# Designing a minibinder for a Legionella secreted endonuclease

The target is a secreted endonuclease from Legionella, possibly just one domain of it.

Target sequence: MLRFVVMAWAMFMLNSCAAHDERYYRLNPPELIDVMKACPEKQPRHLSCDELKPVFAEVSQMAYQLQINPQRFGSRILSLQEELGKQQALLEQNPNQPQLAADIEKKQQQLAELLAIVRWLEAPEG

Starting binder sequence: SSEENRKFFDETFNKVEEMEKNGISFEEIIKILRELKKNTDDERQKEIYAIFIVIVKAKLARQQQ

All structures here are computed, and the effect of each mutation is judged from those predictions rather than measured.

## Helix 3 and the target backbone

Round 1. What do the binder mutations E47D and K57R do together? Both lie in helix 3, where E47 hydrogen-bonds to target Q81 and rests on L115, while K57 hydrogen-bonds to the backbone of target L121 and A123 and lies against E122.

Result: The pair ranks worse than the starting design, which remains the current lead. R57 still bonds to the target backbone, but D47 loses Q81. The shorter aspartate may lack the reach, though either mutation could be responsible.

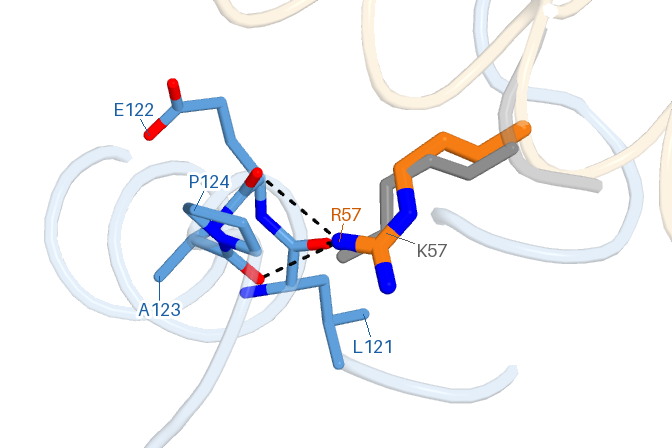
K57R beside target L121, E122, A123 and P124, with the old side chain in gray, the new one in orange and target residues in blue. The close-ups each come from a single predicted structure, whose polar contacts are dashed; the text goes by what most predictions agree on, which may be fewer bonds.

## Contacts along the three helices

Round 2. How does F9P fare? In binder helix 1, F9 lies across target Q71, G74 and L78.

Result: Predicted binding is reduced. P9 reaches only L78, and binder R6 and F13 lose packing, although helix 3 gains some. Proline covers little surface and lacks the backbone NH that a helix uses, so it probably unsettles this region.

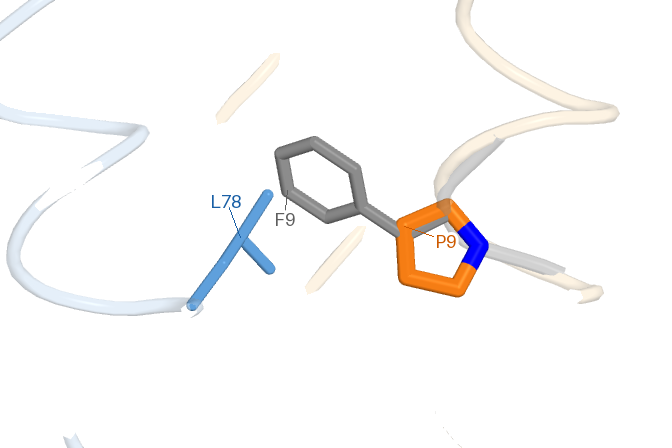
F9P near target L78, with the old binder laid onto the new pose.

Round 3. What follows from combining R6M, R34N and R44Y? R6 (helix 1) touches target L78 and hydrogen-bonds to S79. R34 (helix 2) forms a salt bridge and a backbone hydrogen bond with target E122 and touches P124. R44 (helix 3) hydrogen-bonds to target Q81.

Result: The calculation strongly disfavors this variant and cannot place it reliably on the target. Removing long, charged hydrogen-bond donors from every helix may cost too much at once, but no single mutation can be blamed.

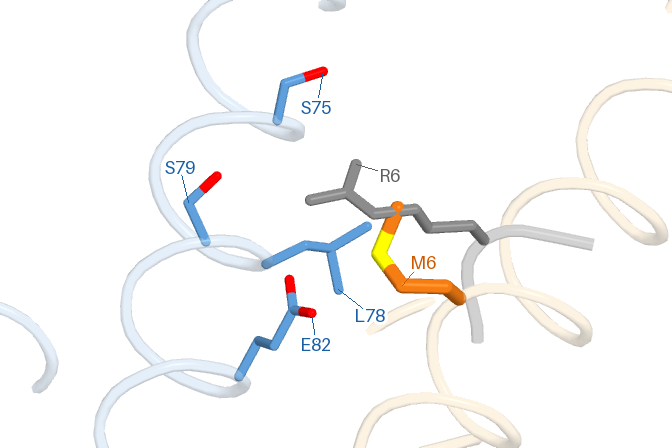
R6M with target S75, L78, S79 and E82.

Round 4. Does Y49F matter? Y49, in binder helix 3, makes no lasting contact with the target.

Result: Predicted binding is essentially unchanged, and the current lead keeps Y49. F49 also stays clear of the target, so the hydroxyl appears to have no role at the interface.

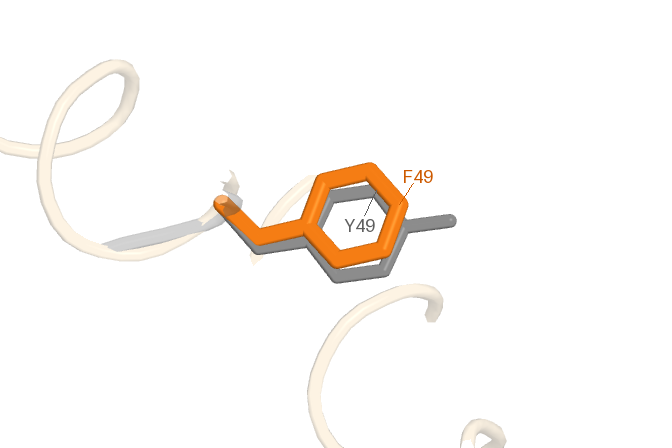
Y49F, with no target residue close enough to be drawn.

Round 5. How do F9W, I51F and K57R behave together? F9 covers target Q71, G74 and L78, I51 in helix 3 touches target V118, and K57 bonds to the target backbone.

Result: This variant ranks far worse, and its position on the target is uncertain. Every replacement is larger, so crowding is a plausible cause, though its source is unresolved.

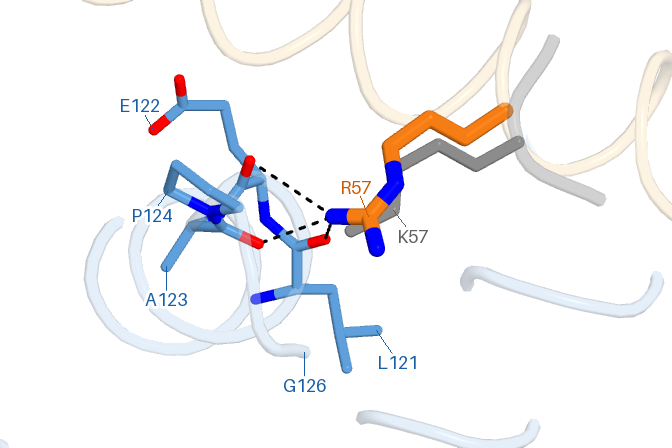
K57R near target L121, E122, A123, P124 and G126.

Round 6. What does K57M do alone? The lysine donates hydrogen bonds to the backbone of target L121 and A123 and rests against E122.

Result: The mutant underperforms in silico. M57 still lies against E122, but the backbone bonds disappear, as does the bond from binder R44 to target Q81. Methionine has a similar length but no amino group, which suggests that the charged, hydrogen-bonding tip matters here.

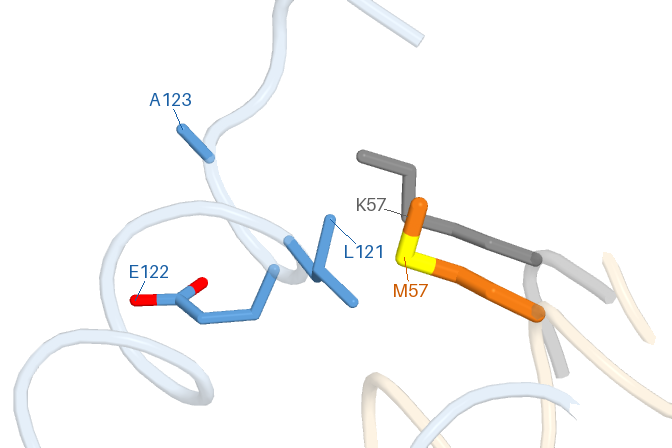
K57M beside target L121, E122 and A123.

Round 7. What about N5M, F13Y and K57R? In helix 1, N5 only grazes target L78 and F13 rests on target Q71, while K57 holds the target backbone.

Result: Predicted binding is weaker. M5 finds no lasting partner, Y13 stays on Q71, and R57 keeps the backbone bonds without lying against E122. These small differences do not clearly explain the decline.

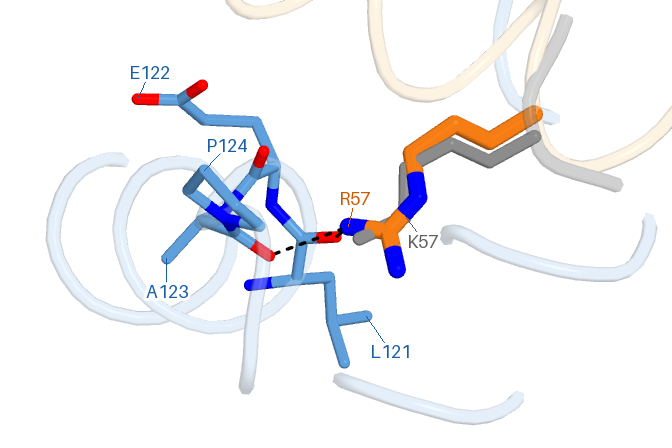
K57R with target L121, E122, A123 and P124.

Round 8. How does the set R6M, R34L and E47N perform? The original residues hydrogen-bond to target S79, E122 and Q81, respectively, and R34 also pairs with the charge of E122.

Result: It ranks far below the current lead, with no dependable binding geometry. As in round 3, R6 and R34 are both replaced, so the loss of their polar contacts is a shared suspect.

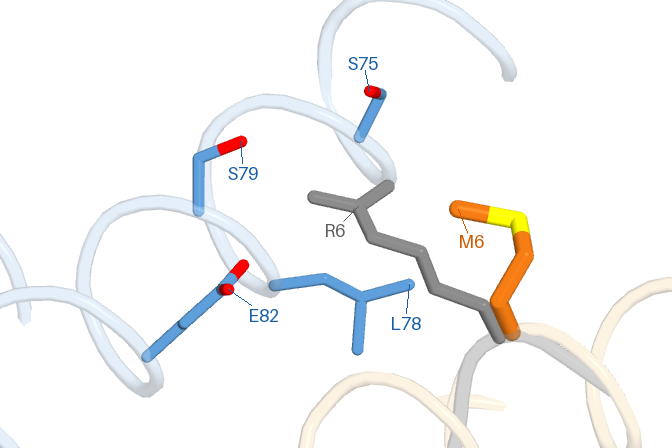
R6M near target S75, L78, S79 and E82, with the variant laid onto the earlier design's pose.

## The surface around target P70

Round 9. What is the effect of I55V? I55, in binder helix 3, sits against target P70.

Result: Predicted binding is greatly improved, and this becomes the current lead. V55 keeps the P70 contact, and binder A58 now meets target Q67. Helix 3 may settle differently, but the contacts explain little of so large a gain.

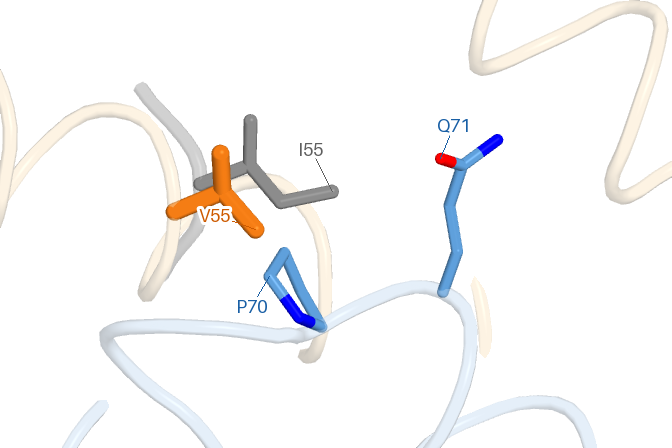
I55V beside target P70 and Q71.

Round 10. With V55 in place, what do F9L, R34Y and I51V do? F9 covers target Q71, G74 and L78, R34 bonds to target E122 and touches P124, and I51 contacts target V118.

Result: The combination ranks better, and all three mutations enter the current lead. L9 adds target S75, and V51 shifts to target L66 and P70. Y34 gives up the salt bridge but lies against E122 and keeps the backbone bond. Binder D10 gains a hydrogen bond to target Q71, N5 and R44 pack against L78, and a few other contacts lapse. The smaller hydrophobic residues may fit more snugly, although the credit cannot be divided.

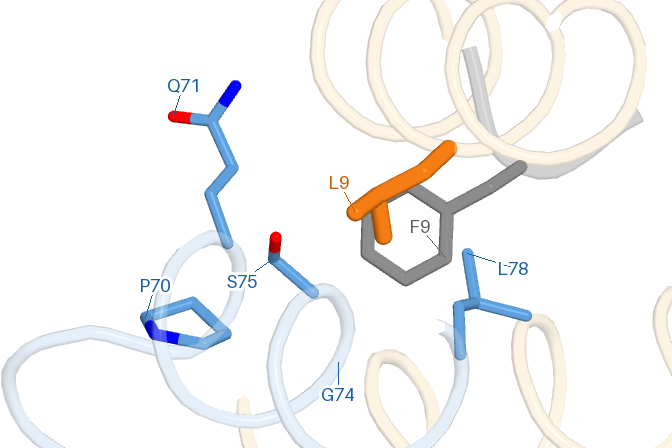
F9L with target P70, Q71, G74, S75 and L78.

Round 11. How does V51R fare? V51 nestles against target L66 and P70.

Result: Predicted binding is much weaker, and no reliable pose emerges. This single mutation puts a long, charged side chain at a nonpolar patch, where it probably finds neither room nor a partner for its charge.

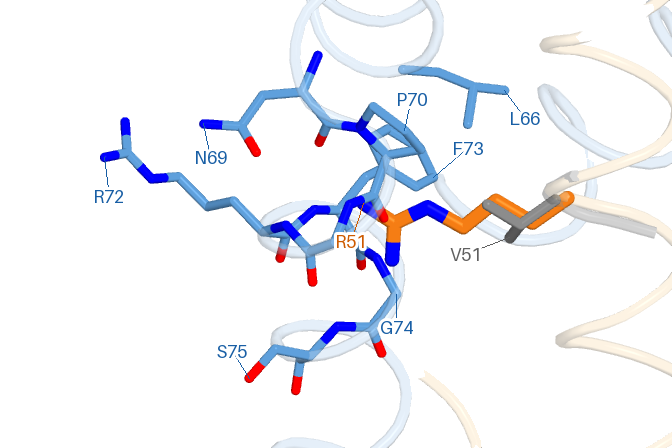
V51R near target L66, P70, Q71 and G74, with the variant laid onto the earlier design's pose.

## The ends of helix 3 and the face of helix 1

Round 12. What happens with K57M and A58L? K57 now hydrogen-bonds to the backbone of target E122 and A123, and A58 touches target Q67.

Result: The pair is heavily disfavored by the calculation. M57 touches E122 without the backbone bonds, echoing round 6, and L58 remains against Q67. The missing bonds probably contribute, and the bulk of leucine may add to the cost.

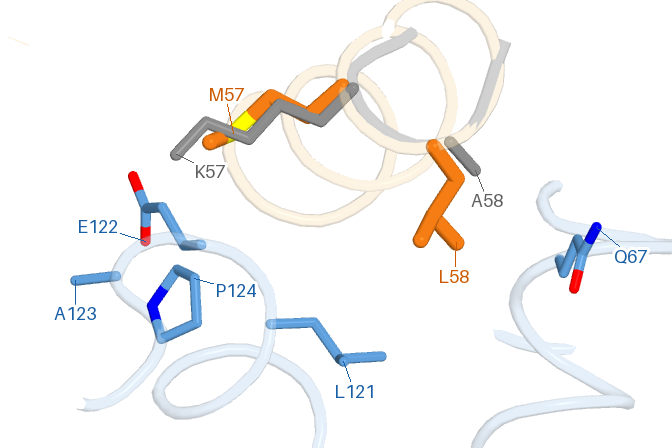
K57M and A58L with target Q67, L121, E122, A123 and P124.

Round 13. What do R44Q and V55Y change? R44 lies against target L78 and Q81 and hydrogen-bonds to the latter, while V55 touches target P70.

Result: This variant outperforms the current lead in silico and replaces it. Q44 keeps the Q81 bond, so that bond needs no positive charge. Y55 stays on P70, while binder A50 and V51 regain target E122 and V118, respectively. Aromatic rings often stack well on proline, which may help, but neither mutation is tested alone. Small size is evidently not required at position 55.

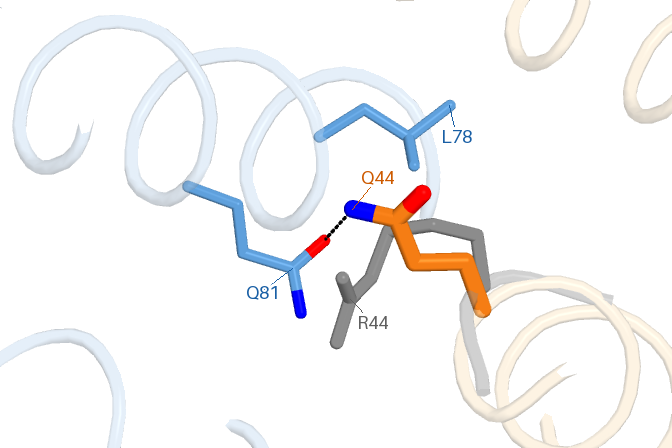
R44Q beside target L78 and Q81.

Round 14. How do N5R, L9H and Y55A perform together? N5 touches target L78, L9 spans target Q71, G74, S75 and L78, and Y55 rests on target P70.

Result: The variant ranks far worse. Each new residue still meets the target, but H9 misses S75. Binder D10 loses its bond to Q71, and binder I48 and V51 lose L78 and L66, respectively. Alanine may cover P70 too thinly, though the helix 1 mutations could also contribute.

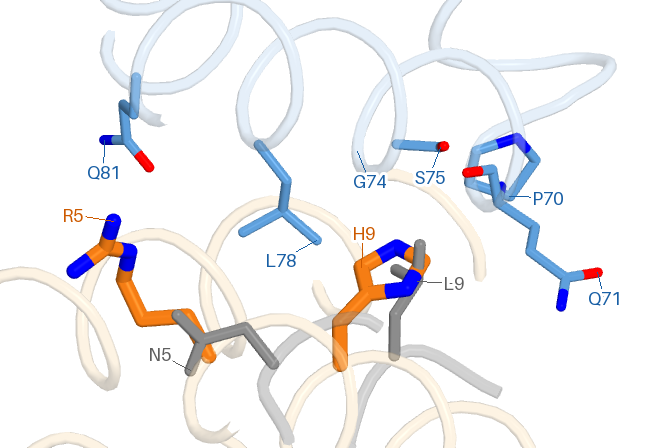
L9H and N5R near target Q71, G74, S75 and L78.

Round 15. What comes of F52R, I53L and K57R? In helix 3, F52 packs against target P70 and Q71, I53 lies against target E122, and K57 bonds to the backbone of E122 and A123.

Result: Predicted binding is sharply reduced. R52 has no consistent target contact, and L53 only brushes E122. R57 keeps the E122 bond and touches P124 but loses A123. Removing the ring from P70 is a plausible cause, although packing around E122 also thins.

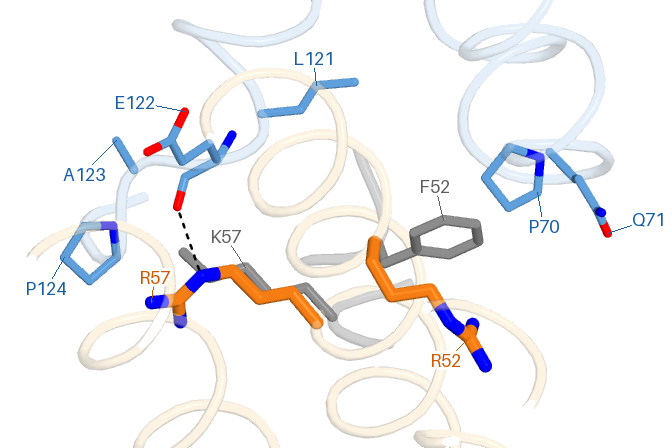
K57R and F52R with target P70, Q71, L121, E122, A123 and P124.

Round 16. Does N5L make a difference? N5, in binder helix 1, touches target L78.

Result: The two designs rank about level, so N5 stays. L5 touches the same residue, suggesting that this contact gains little from a more hydrophobic side chain.

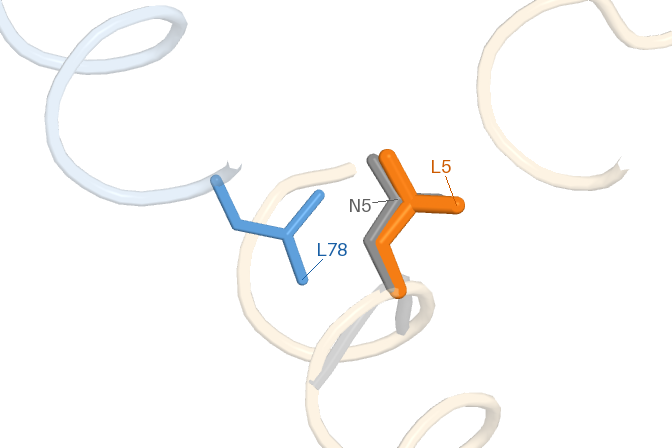
N5L beside target L78.

Round 17. What do L9H and F52Y do? L9 covers target Q71, G74, S75 and L78, and F52 contacts target P70 and Q71.

Result: Predicted binding hardly changes, and the current lead is retained. H9 keeps the contacts of leucine, and Y52 stays on P70 but leaves Q71. Hydrogen bonds from binder S2, R6 and D10 to target E82, S75 and Q71, respectively, disappear without an evident net cost. Histidine can therefore be tolerated, which shifts suspicion in round 14 toward N5R or Y55A.

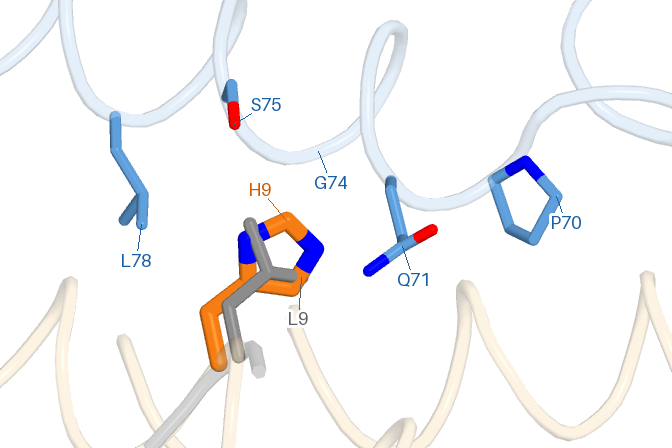
L9H with target P70, Q71, G74, S75 and L78.

## What the target wants from a binder

The best design comes from round 13 and carries F9L, R34Y, R44Q, I51V and I55Y relative to the start. It ranks far better than the starting design, and its interface is predicted with confidence.

Final binder sequence: SSEENRKFLDETFNKVEEMEKNGISFEEIIKILYELKKNTDDEQQKEIYAVFIVYVKAKLARQQQ

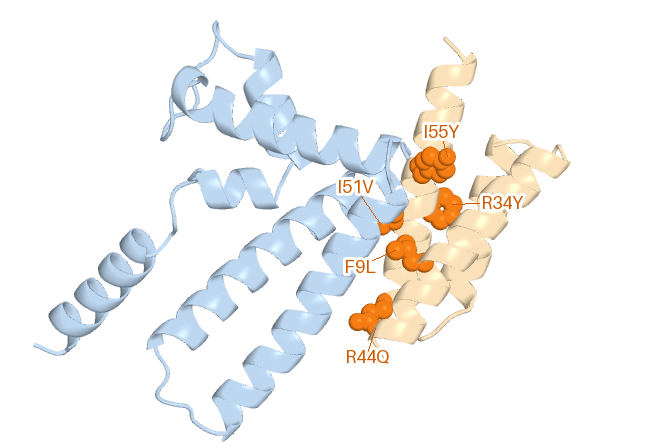
The final complex, with the target in pale blue, the binder in pale orange and side chains that differ from the start as orange spheres.

The predictions favor a nonpolar center on binder helix 3. Compact V51 and V54 together cover target L66, P70, V118 and L121, while F52 and Y55 lie against P70. Valine also outranks isoleucine at position 55. On helix 1, a medium-sized residue such as L9 suits the stretch from target Q71 to L78, with F13 alongside.

Around this center, the predictions favor hydrogen-bonding side chains. K57 reaches the backbone of target E122 and A123, Y34 bonds to the same E122 backbone, and K37 pairs with that residue's charge. Q44 and E47 engage target Q81, and R6 meets target S75, S79 and E82. Only K57 among these is tested alone. Positions 5 and 49 accept the single substitutions N5L and Y49F.

The clearest things to avoid are arginine at binder position 51, proline at 9 and methionine at 57. With less certainty, since the evidence comes from combined mutations, the predictions also disfavor bulkier rings at 9 and 51, arginine at 52 or 57, alanine at 55, and removing several polar contacts at once.